# Antibody Fv design against a Desulfobotulus PilZ domain-containing protein

Target: MIQTKNPAEKRRFPFRPETRNLIHFTVLGEEGAITMQGMGRTLNISLGGVLLEIHAPVPEGKKVQLSMGMGDDVLDLDAVVAHARPSGKNTIYAGLSFLPMTGPKAKLLSLFIEQFESE

Starting Fv, numbered sequentially along each chain: VH: QVQLVQSGAEVKKPGSSVKVSCKASGGTFSDLNIGWVRQAPGQGLEWMGVIDLADGKTDYPQRFQGRVTITADESTATAYMELRSLRSDDTAVYYCARVRVISDYEPLLDYWGQGTLVTVSS VL: DIQMTQSPSSLSASVGDRVTITCRASDMIDDDLNWYQHKPGEAPKLLIYSAFILQTGVPSRFSGSGSGTDFTLTINNLQPEDFATYYCQQTYDSELSFGGGTKVEIK

This is the structural model for those sequences.
Amino acid sequence: MIQTKNPAEKRRFPFRPETRNLIHFTVLGEEGAITMQGMGRTLNISLGGVLLEIHAPVPEGKKVQLSMGMGDDVLDLDAVVAHARPSGKNTIYAGLSFLPMTGPKAKLLSLFIEQFESE
Amino acid sequence: QVQLVQSGAEVKKPGSSVKVSCKASGGTFSDLNIGWVRQAPGQGLEWMGVIDLADGKTDYPQRFQGRVTITADESTATAYMELRSLRSDDTAVYYCARVRVISDYEPLLDYWGQGTLVTVSS
Amino acid sequence: DIQMTQSPSSLSASVGDRVTITCRASDMIDDDLNWYQHKPGEAPKLLIYSAFILQTGVPSRFSGSGSGTDFTLTINNLQPEDFATYYCQQTYDSELSFGGGTKVEIK
């Protein structure tokens, strides 16, 4: 058996993460009770859903409310946890599927996606 | 859209230095980090270091520490990479790129300049 | 230092094929791996970060998988514009080392 030793602690990239991709989420339980809330980091987003990095486990199937800001606009969306997996670092990658939304809300989401992708 | 435009090709002698520029246009300049990557003929990509245009903070890999200096002019959103004591194996295309840190101190290079060929020959 | 080993170094494929490229790290790097596409005469292009997250604008026929030391880039339904050299990059430490590249050529 070959043993590999870590000779020294790895020096991580020293620049801090962006904060513009942070969004607020609220996990809902029975009868709309809040079971968890916090800030998640948007990793990607489409008209159908969003991939968040969060710091606590979230059960698949739970309803989640999202609040997304961009400049002067705030977009509130409802979603369901479609899947969740651990990252390689004390975080969870949670895939959220958006619930049906109104035409005006879908248009705002499209504008939000366009801005997120251009920056 | 952010665009990165690099200075033109250079021919240098061994022992000299080269300074390549990378001008950012469009977008929000104070949010930019500019990294440098090179590729020698027939070789892969090699990381050279990064600068934060807002405050001039830099970070270099061990291989280039002491031989490369990355600087910035905040007023023009231009980064510069200077490589000293050139040798023939420094012949390469040098790219600048926007470095984003999306999550947990993990960088990515999502937008690249067109490249600058630096040839080092006697 | 973390060494990134790609295999194969080159491969030939036809339009419509499924192509698989492997990247192996010499140390555990969690999910800290990016994939880039590079065509001659052009700048490199980011495809995937954090091992599996598609960069905006990248077609869904590209996917990444793996964690720890063994990583895979998969291209389904290969298109003419996909013939290029592909590089992995570890982001676990600040050395940000790249793999040696995998050239995908038309058959």

All structures and binding outcomes here are in silico predictions, not measurements.

## Round 1

Heavy-chain D59->N removes a salt bridge to target R11, and light-chain D32->T removes those to target R12 and K89. Light-chain I53->T shrinks a side chain resting against target L43, N44 and L51.

The modelled interaction gets weaker, and the starting Fv remains the working design. No reliable pose emerges, but losing acidic partners for a basic surface is a plausible cause.

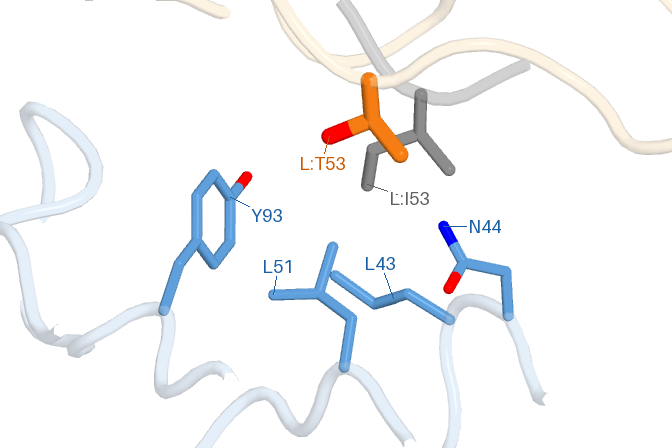
Light-chain I53->T near target L43, N44, L51 and Y93, with the old side chain gray, the new one orange and target residues blue. Dashes in these pictures mark polar contacts in a single prediction; the discussion ignores those that don't recur across predictions.

## Round 2

Heavy-chain R98->M and D104->S replace residues that respectively graze target E119 and contact R12 and K89. Light-chain S94->D alters a hydrogen-bonding partner of target R11, while L96->Y enlarges a contact with F13.

This variant underperforms in silico and is dropped. Its placement is uncertain, so crowding around target R11 and F13 is only a possibility.

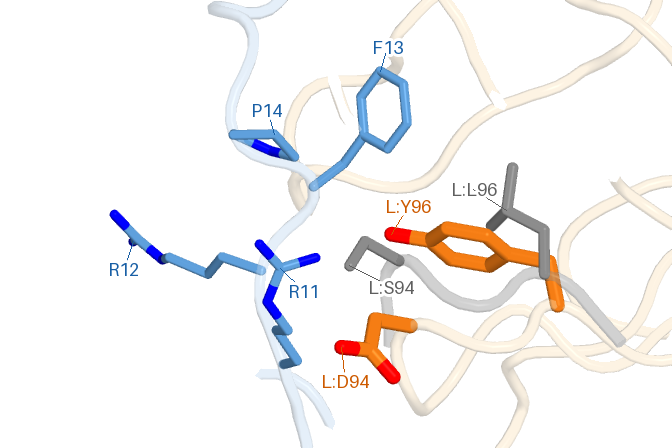
Light-chain S94->D and L96->Y beside target R11, R12, F13 and P14.

## Round 3

Heavy-chain I51->Y changes a marginal contact with target F15, and S103->N changes a hydrogen bond to E53. Light-chain I53->N puts an amide against target L43, N44 and L51.

The set is predicted to destabilize the complex and is discarded without a dependable pose. As in round 1, a polar residue at light-chain 53 may suit the leucines poorly, though neither round isolates it.

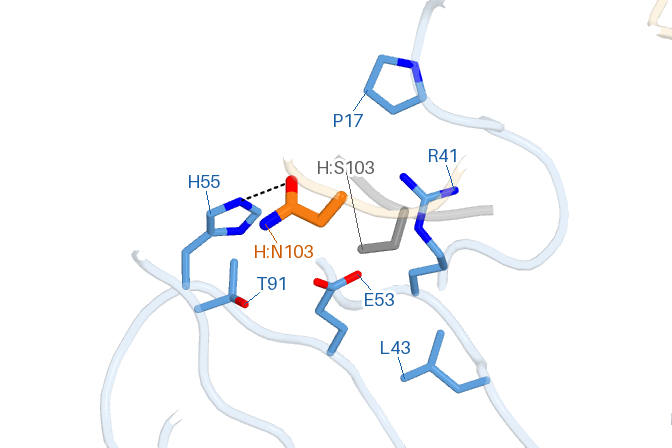
Heavy-chain S103->N with target P17, R41, L43, E53 and nearby residues.

## Round 4

Heavy-chain R100->A removes a salt bridge to target E18, and Y105->F takes the hydroxyl off a ring lying along F15, R16 and P17. Light-chain D30->W adds bulk beside target G88.

The result is expected to be a weaker binder and is not kept. The model cannot place it firmly; the missing salt bridge is one candidate explanation.

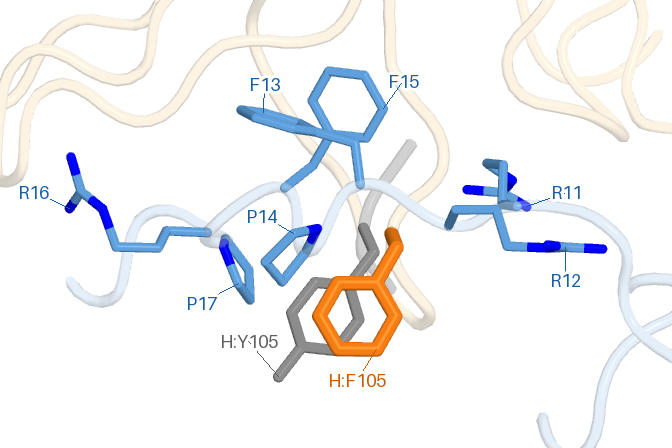
Heavy-chain Y105->F alongside target residues R11 through P17.

## Round 5

Heavy-chain R100->M neutralizes the partner of target E18. Light-chain D31->K reverses the charge of a residue hydrogen-bonded to the target G88 backbone, and D32->S removes the salt bridges to R12 and K89.

Again the modelled interaction weakens, leaving the working design unchanged. The pose is unresolved, but a less acidic CDR-L1 probably matches these basic target residues less well.

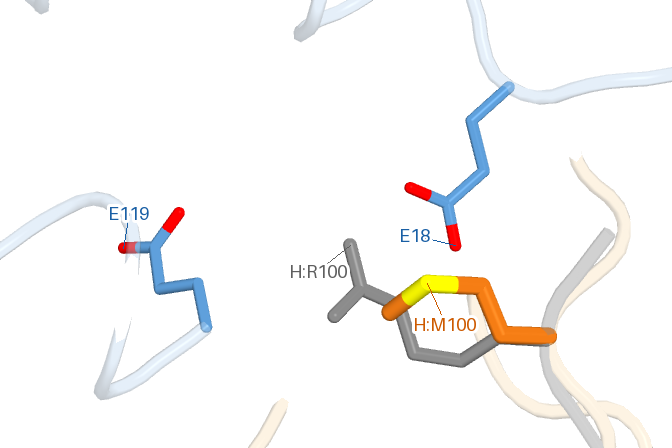
Heavy-chain R100->M, overlaid on the earlier design's pose, with target E18 and E119.

## Round 6

The only mutation is light-chain D30->Y, at a CDR-L1 position touching target G88.

It outperforms in silico by a large margin and becomes the working design. The tyrosine lies against target K89, while heavy-chain K57 and R100 gain hydrogen bonds to the target P14 and F116 backbones. An aromatic face can cover lysine's hydrocarbon stem, which may steady the whole interface. Tryptophan came with other mutations in round 4, so its own effect is unknown.

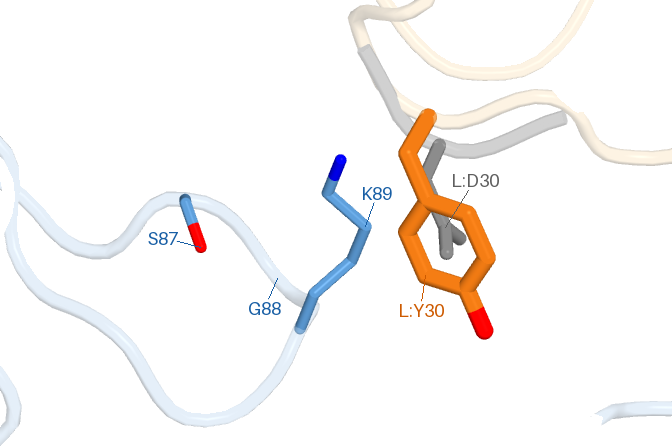
Light-chain D30->Y beside target S87, G88 and K89.

## Round 7

Heavy-chain R100->H replaces the residue bonded to target E18 and F116. Heavy-chain V101->I enlarges a contact with target F13, R16 and P17, and light-chain T56->V removes a hydroxyl bonded to E117.

Predicted binding is far weaker, so none is retained. No trustworthy pose results, but histidine lacks arginine's reach and dependable charge, a shortfall consistent with the alanine and methionine variants.

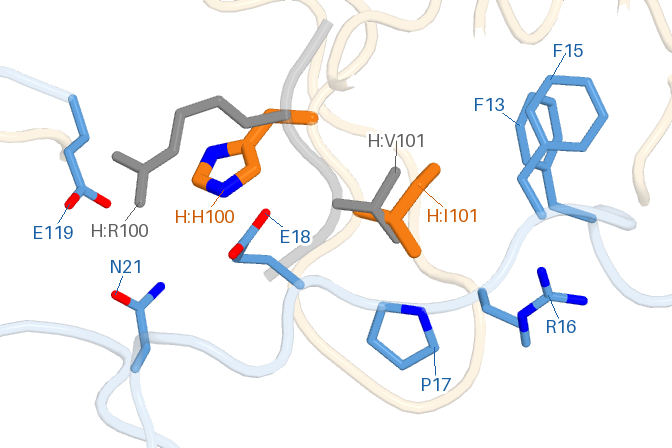
Heavy-chain V101->I and R100->H amid target F13, F15, R16, P17, E18, N21 and E119.

## Round 8

Heavy-chain D31->N neutralizes an acid near target E119, and D110->N neutralizes one with no consistent target contact. Light-chain Y30->D restores aspartate in place of the ring on target K89.

The combination is predicted to destabilize the complex greatly and is set aside. Although the pose is uncertain, undoing round 6 is the likeliest cause.

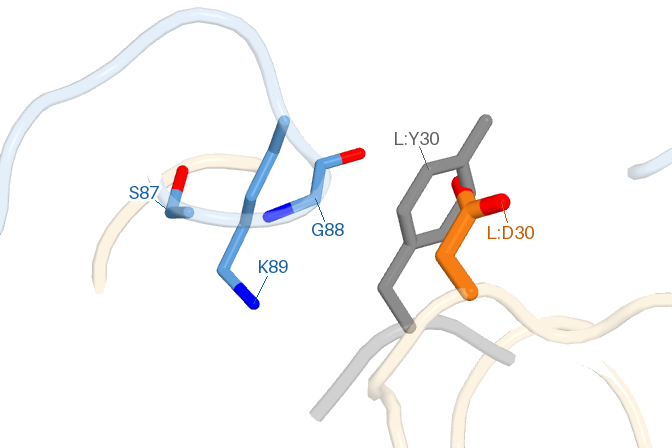
Light-chain Y30->D next to target S87, G88 and K89.

## Round 9

Heavy-chain D104->E, Y105->N and E106->Y rewrite a stretch of CDR-H3. Beforehand, D104 sits near the like-charged target E53, Y105 lies along target F15 to P17, and E106 pairs with target K89.

The modelled interaction gets stronger, and all three enter the working design. Heavy-chain E104 now touches target P17, N105 meets R12 and hydrogen-bonds to the F13 backbone, and Y106 has no settled partner. Relieved repulsion from target E53 and a refitted loop may outweigh the lost salt bridge, but the contributions cannot be separated.

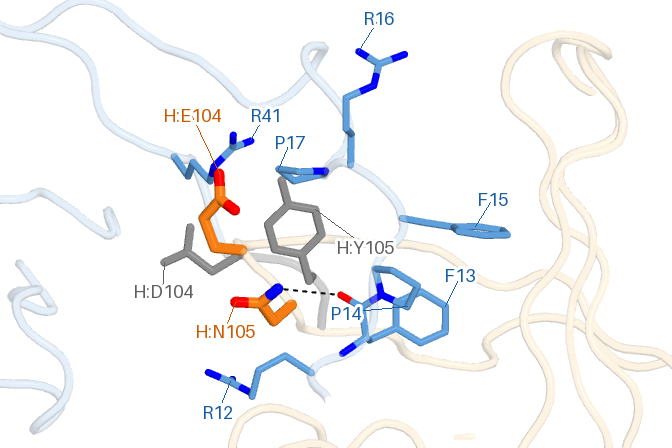
Heavy-chain Y105->N and D104->E with target R12 through P17 and R41.

## Round 10

Heavy-chain L53->P and A54->R in CDR-H2 accompany D110->N in CDR-H3. None of the original residues contacts the target consistently.

This variant is expected to be a stronger binder and is carried forward. Heavy-chain R54 forms a salt bridge with target E18, while R100 shifts from E18 toward F116 and E119. Heavy-chain N110 hydrogen-bonds to the target E119 backbone, and P53 makes no steady contact. Adding positive charge and removing negative charge plausibly suits these glutamates.

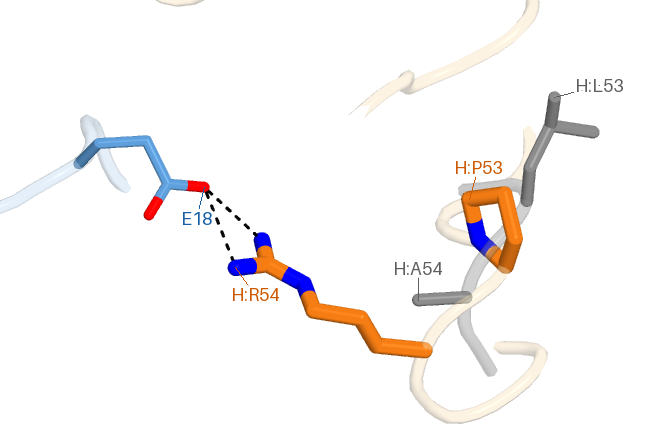
Heavy-chain A54->R and L53->P with target E18.

## Round 11

Heavy-chain P107->N replaces a CDR-H3 proline resting against target F13.

It underperforms in silico, so the proline stays. The asparagine still touches target F13, but heavy-chain R54 loses E18, R100 trades its E119 salt bridge for E18, and I102 leaves F116. Proline may help hold the loop's shape in this particular sequence.

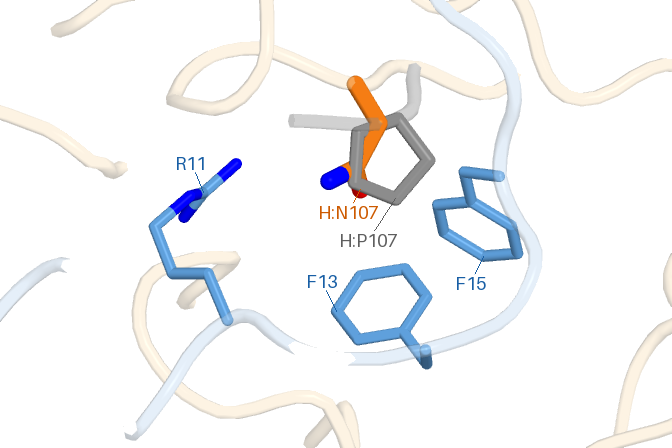
Heavy-chain P107->N near target R11, F13 and F15.

## Round 12

Heavy-chain S30->R lengthens a CDR-H1 residue that has no regular target partner.

The modelled interaction is essentially unchanged, and the mutation is not adopted. Arginine finds no partner either, which probably explains the indifference.

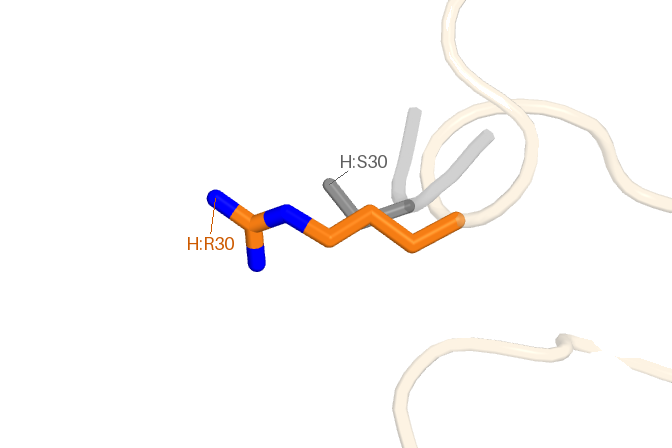
Heavy-chain S30->R, with no target residue close enough to draw.

## Round 13

Heavy-chain Y111->T shortens a residue brushing target E117 to E119. Light-chain Y30->S removes the ring over target G88 and K89, and Y49->L removes a hydrogen bond to the L43 backbone.

The set is predicted to destabilize the complex and is dropped. Light-chain S30 hydrogen-bonds to the target G88 backbone but leaves K89, light-chain L49 only skims L43, and heavy-chain T111 loses steady contact. The smaller side chains apparently cannot replace the tyrosines' coverage.

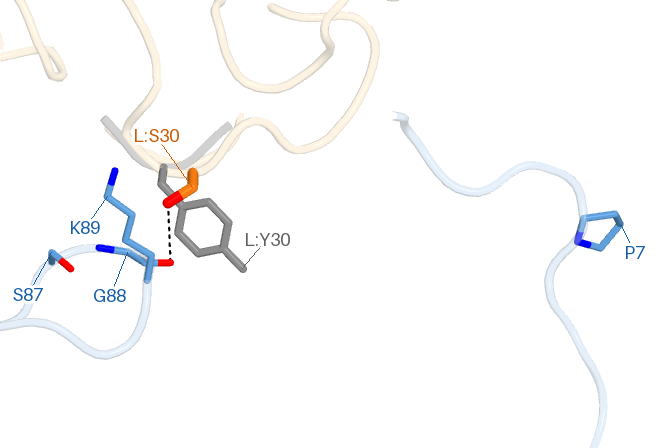
Light-chain Y30->S with target P7, S87, G88 and K89.

## Round 14

Heavy-chain V101->P alters a contact with target F15, R16 and P17. Light-chain Y30->N, Y49->K and Y92->L replace tyrosines that respectively engage target G88 and K89, the L43 backbone, and K10 and R12.

A much weaker binder is expected, and the working design stands. Heavy-chain P101 keeps target F15 and R16 and gains a backbone bond to E18, but loses P17. Light-chain K49 bonds to target N44, N30 hardly reaches its loop, and L92 disengages. Losing aromatic cover on the target's basic side chains probably contributes.

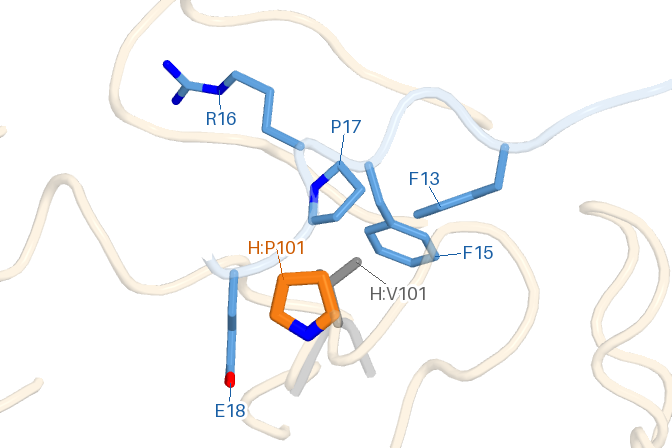
Heavy-chain V101->P against target F13, F15, R16, P17 and E18.

## Round 15

Heavy-chain S30->R and P107->N return with heavy-chain N33->I and light-chain S50->A. Heavy-chain N33 touches target F15 and P107 touches F13, while neither serine has a steady partner.

The combination outperforms in silico and becomes the working design. Heavy-chain R30 hydrogen-bonds through its backbone to target R16, I33 rests on F15, and N107 keeps F13. Light-chain A50 makes no steady contact.

Isoleucine plausibly suits the phenylalanine better than asparagine does, but no variant isolates it. Alone, S30->R is neutral and P107->N unfavorable in the model, so either the other mutations compensate or these effects depend on context.

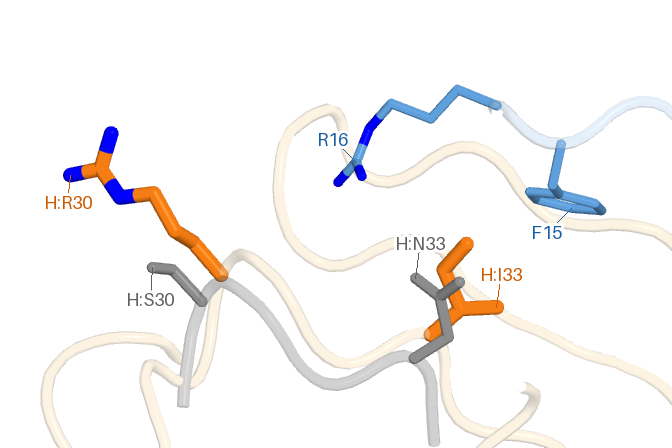
Heavy-chain N33->I and S30->R beside target F15 and R16.

## Final design and target preferences

The round 15 design is the best overall, with a confidently modelled interface and far stronger predicted binding than the start. It carries the mutations from rounds 6, 9, 10 and 15.

Final Fv: VH: QVQLVQSGAEVKKPGSSVKVSCKASGGTFRDLIIGWVRQAPGQGLEWMGVIDPRDGKTDYPQRFQGRVTITADESTATAYMELRSLRSDDTAVYYCARVRVISENYNLLNYWGQGTLVTVSS VL: DIQMTQSPSSLSASVGDRVTITCRASDMIYDDLNWYQHKPGEAPKLLIYAAFILQTGVPSRFSGSGSGTDFTLTINNLQPEDFATYYCQQTYDSELSFGGGTKVEIK

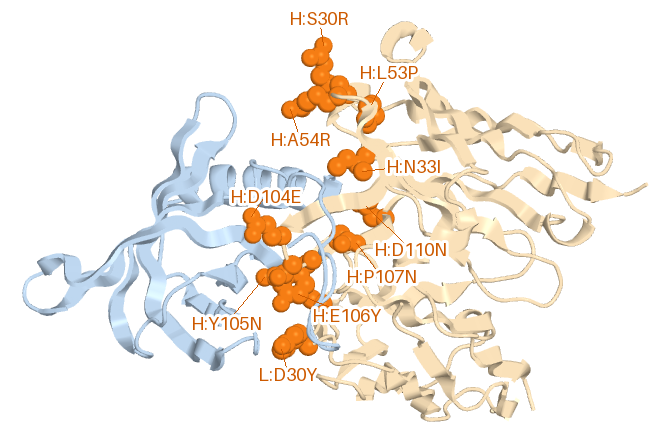
The final complex, with the target pale blue, the binder pale orange and side chains that differ from the start as orange spheres.

The predictions favor an aromatic side chain over target G88 and K89; tyrosine at light-chain 30 is the only individually demonstrated gain. They also favor nonpolar cover for target F13 and F15, supplied by heavy-chain I33, V50 and V101 and light-chain L96. Target L43 and L51 are met by light-chain F52 and I53, with Y49 bonding to the L43 backbone.

Preferred charge varies by region. Basic target K10, R11, R12 and K89 pair with light-chain D27 and D32 and heavy-chain D59, helped by the ring of light-chain Y92. Acidic target E18 and E119 suit arginine at heavy-chain 100 and 98, with neutral N110 alongside. Target E53 takes uncharged hydrogen-bond donors at heavy-chain 103 and 105.

The model argues against replacing heavy-chain R100 or light-chain D32, making light-chain 53 polar, or removing the light-chain tyrosines at 30, 49 and 92. Those cautions rest mostly on combined mutations, so the blame on any one position remains provisional.